The starting design is an antibody Fv sitting on a mostly helical patch of its target, a type IV restriction endonuclease Mrr domain-containing protein from Methanobacterium.

Target: MRGINMCMRSSSIKKGELPRNITKSLVDTLQKEGYLVKQNFEYPNKISSNFDVKYPSYTLDIFAVKRNDIMVIKYENCSDVLSNKHKKLWKALSSKPGVNFHILVPSYCSEKAQLKSRMLNVPVKILCLNDWKDSFESSLRNSK

Starting design: VH: EVTLKESGPALVKPTQTLTLTCTFSGFSESFEDIAAGWIRQPPGKALEWLANIFLGDKKFYNPSLKNRLTISKDTSKNQVVLTMTNMDPVDTATYYCARIDVSGFAVWGQGTMVTVSS VL: DIQMTQSPSSLSASVGDRVTITCLASEDIYNVLAWYQQKPGKAPKLLIYATDDLESGVPSRFSGSGSGTDYTLTISSLQPEDFATYYCQQDYGHPLTFGGGTKVEIK

Numbering is sequential along each chain. VH V102 lies against target L82, L115 and K116, while salt bridges join VH D33 to target R118 and VL D91 to target K112. All structures and binding effects here are computed predictions, not experimental findings.

## Design 1: VH 55 and 102

VH L55E/V102Y is a far poorer predicted binder than the start. It has no reliable placement, so new contacts cannot explain the loss. Both original side chains touch target L115, where added charge or bulk may fit badly.

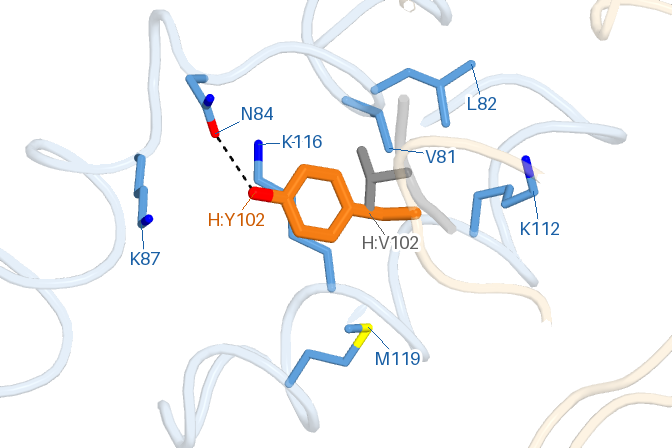
VH V102Y near target L82, K112 and K116, with the old side chain gray, the new one orange and target residues blue. The close-ups each come from a single predicted structure, whose polar contacts are dashed; only those that persist from model to model count as bonds in the text.

## Design 2: VH 102

VH V102P gives a better predicted binder and becomes the running best. Proline keeps the backbone hydrogen bond to target K112 and contact with L115 and K116, trading L82 for M119. VL Y49 picks up target L82. The ring may steady the loop in a suitable shape.

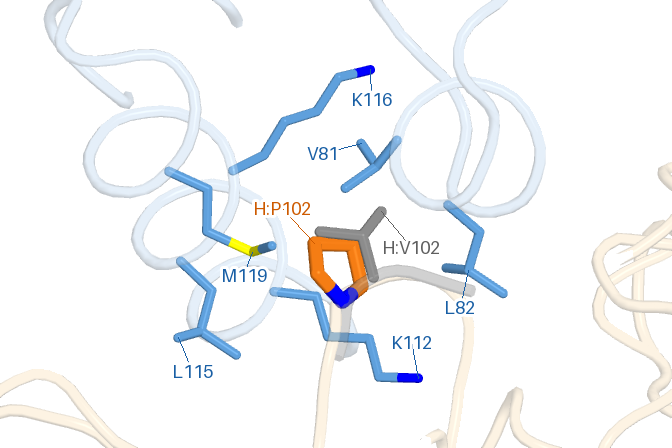
VH V102P with target K112, L115, K116 and M119.

## Design 3: VL 30 and 93

Adding VL Y30D/G93L makes a better predicted binder, and both mutations carry forward. VL Y30 only grazes target S79, whereas D30 meets target K15. VL L93 rests against target Y108, which glycine hardly reaches. Either charge complementarity or extra nonpolar contact could be responsible.

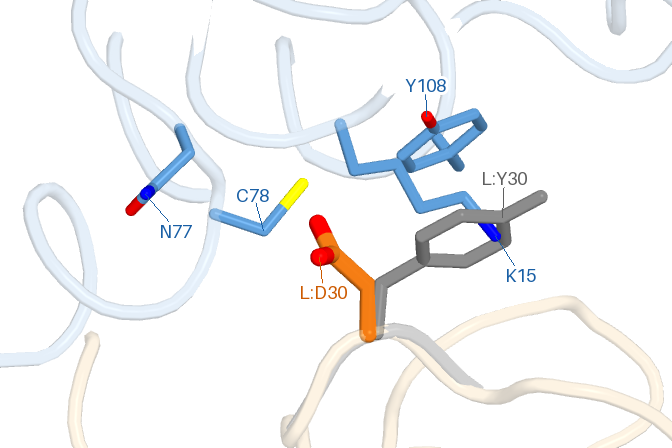
VL Y30D with target K15, N77, C78 and Y108.

## Design 4: VL 30 and 32

VL D30Y/V32A is a poorer predicted binder than the running best. Tyrosine exchanges target K15 for a backbone hydrogen bond to S79. Alanine loses valine's contact with target C78 and only skims S79 and L82. Gains elsewhere, including a hydrogen bond from VL Y49 to target N84, apparently do not compensate.

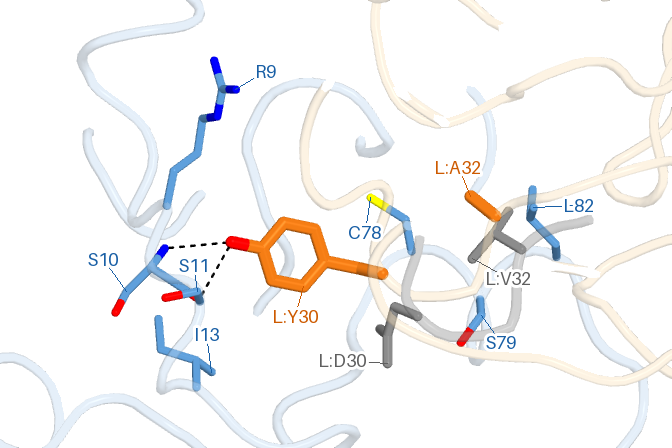
VL D30Y/V32A with target C78, S79 and L82.

## Design 5: VH 54 and 102

With VH F54Y/P102L, the result is a poorer predicted binder. Either aromatic side chain contacts target E111. Leucine retains the backbone hydrogen bond to target K112, but both it and VH A35 lose target L115. That loss, or a looser loop, may outweigh new hydrogen bonds elsewhere.

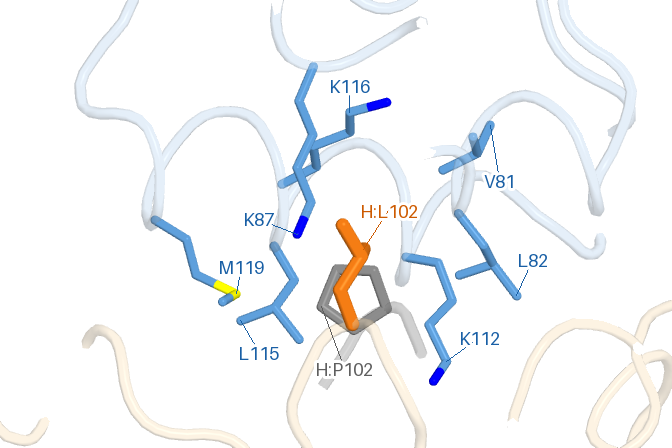
VH P102L among target L82, K112, L115 and M119.

## Design 6: VL 30 and 53

VL D30R/D53Y yields a poorer predicted binder. Arginine leaves target K15 to hydrogen-bond with the backbone of S10, S11 and I13, and tyrosine firms up a marginal contact with target S83. These gains do not explain the result, though replacing an acid with a base near target K15 could be costly.

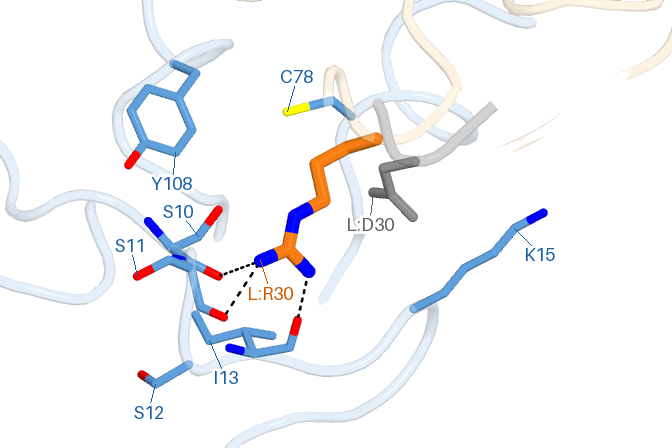
VL D30R with target S10, S11, I13 and K15.

## Design 7: VH 58 and VL 30

Combining VH K58L with VL D30Q produces a poorer predicted binder. Leucine gives up the salt bridge to target E111 and touches M6 instead, while glutamine merely brushes target K15 and nearby residues. Each mutation removes a complementary charge, so either may contribute.

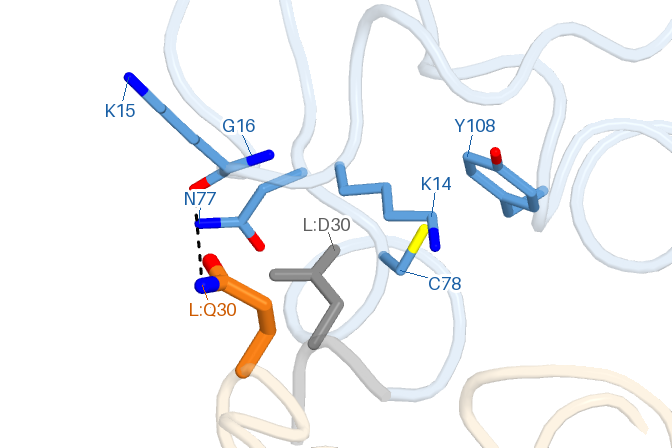
VL D30Q with target K14, K15 and G16.

## Design 8: VH 35 and VL 92

VH A35Y with VL Y92M is a far poorer predicted binder. Tyrosine still meets target L115, and methionine keeps target Y108 while adding K15. However, VH L55 loses target L115 and VH F60 loses target E111, suggesting that bulk at VH 35 displaces its neighbours.

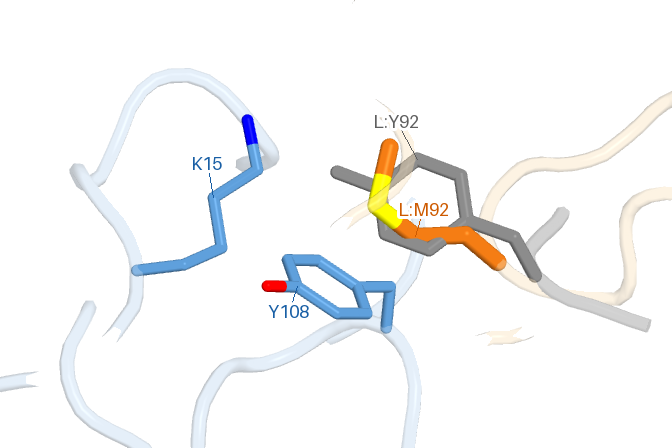
VL Y92M beside target K15 and Y108.

## Design 9: VL 32

VL V32A alone is a comparable predicted binder, so the running best keeps valine. Contact with target C78 disappears and that with L82 fades, perhaps offset by gains such as VL Y49 hydrogen-bonding to target N84. This points to VL D30Y, alone or in combination, as the liability in design 4.

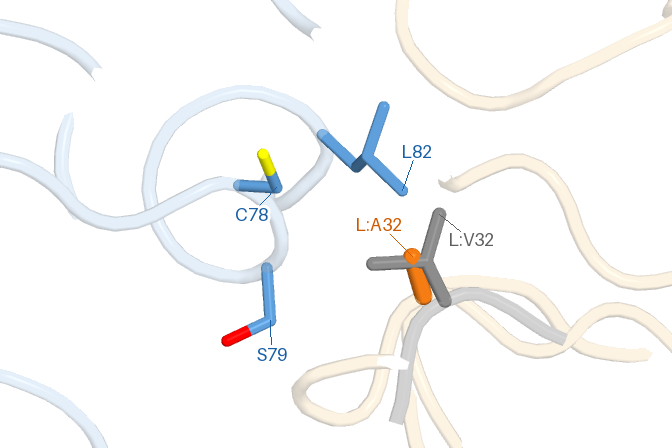
VL V32A beside target C78, S79 and L82.

## Design 10: VH 104 and VL 30

Pairing VH G104E with VL D30T gives a far poorer predicted binder. Beforehand, the glycine just reaches target K112 and the aspartate meets target K15; afterwards, the placement is too uncertain to interpret. Glutamate might not fit where glycine does, but neither mutation is tested alone.

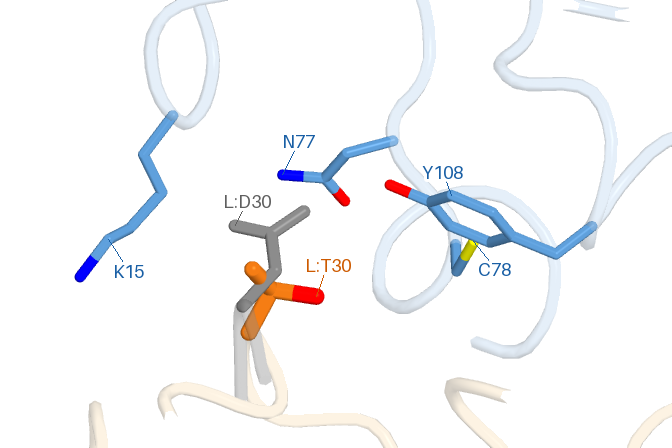
VL D30T with target K15, N77, C78 and Y108.

## Design 11: VH 33 and VL 92

VH D33F plus VL Y92M is about as good a predicted binder as the running best and is not kept. Phenylalanine stays against target R118 without the salt bridge, and methionine preserves contact with target Y108. Tolerance of methionine here makes VH A35Y the likelier culprit in design 8.

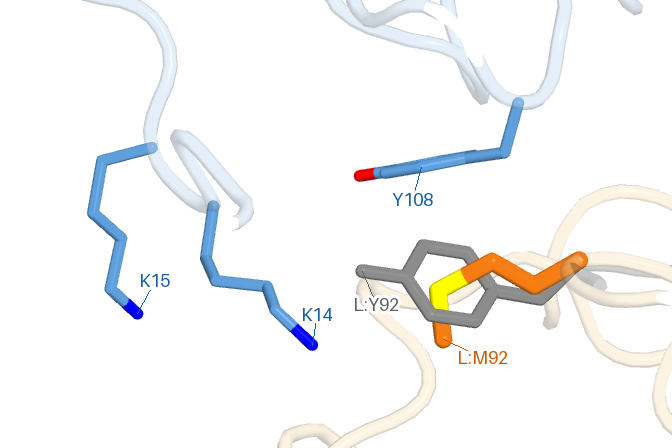
VL Y92M with target K14, K15 and Y108.

## Design 12: VH 33

VH D33N makes an essentially equivalent predicted binder, and aspartate stays. Asparagine touches target R118 but cannot form the salt bridge. That pairing seems to add little, possibly because water competes for the charges.

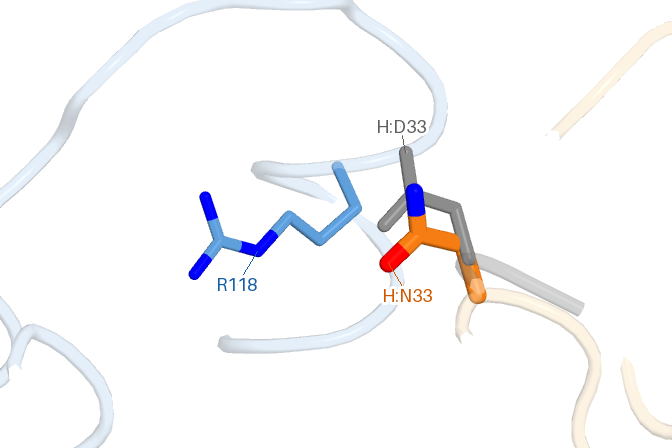
VH D33N beside target R118.

## Design 13: VL 92

VL Y92L is a better predicted binder and takes over as the running best. Leucine keeps tyrosine's contact with target Y108 and also reaches C78. Its compact, branched shape may suit this nonpolar spot better than tyrosine or flexible methionine.

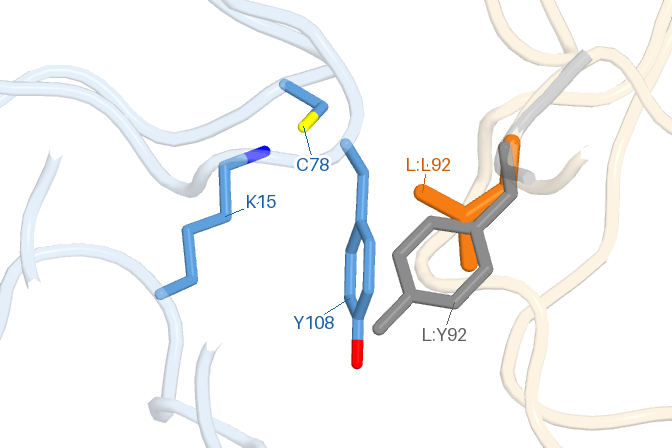
VL Y92L with target K15, C78 and Y108.

## Design 14: VH 100

Introducing VH I100L leaves a similar predicted binder, so isoleucine remains. Both isomers make only glancing contact with target K112 and L115. A new hydrogen bond from VL D53 to target S83 brings no evident benefit.

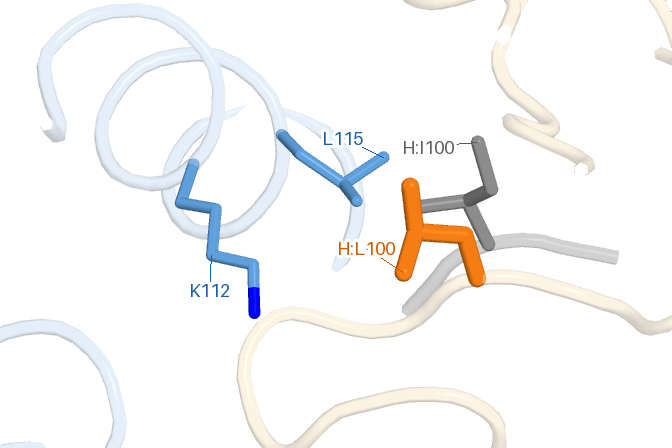
VH I100L near target K112 and L115.

## The overall best and what it teaches

Design 13, carrying VH V102P and VL Y30D/Y92L/G93L, is the overall best. It is a far better predicted binder than the start, although confidence in its modelled interface is moderate.

Final design: VH: EVTLKESGPALVKPTQTLTLTCTFSGFSESFEDIAAGWIRQPPGKALEWLANIFLGDKKFYNPSLKNRLTISKDTSKNQVVLTMTNMDPVDTATYYCARIDPSGFAVWGQGTMVTVSS VL: DIQMTQSPSSLSASVGDRVTITCLASEDIDNVLAWYQQKPGKAPKLLIYATDDLESGVPSRFSGSGSGTDYTLTISSLQPEDFATYYCQQDLLHPLTFGGGTKVEIK

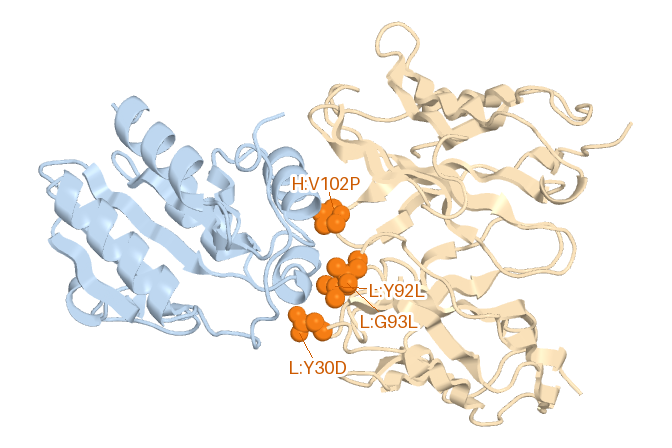
The final complex, with the target pale blue, the binder pale orange, and VH V102P and VL Y30D/Y92L/G93L as orange spheres.

The predictions favor proline at VH 102, lying against target L115, K116 and M119 with a backbone hydrogen bond to K112, and leucine at VL 92 against target C78 and Y108. VL D30 and L93 help as a pair. Every design replacing that aspartate fares worse, though always alongside another mutation, and its contact with target K15 is not evident in the final model.

Around these positions, the best design retains the salt bridge from VL D91 to target K112, nonpolar VH A35 and L55 on target L115, and VH F54, K58 and F60 around target E111. VH 33, VH 100 and VL 32 tolerate the replacements tried. On the evidence of paired mutations, the predictions argue against larger side chains at VH 35 or 102, glutamate at VH 55 or 104, and removing the lysine at VH 58.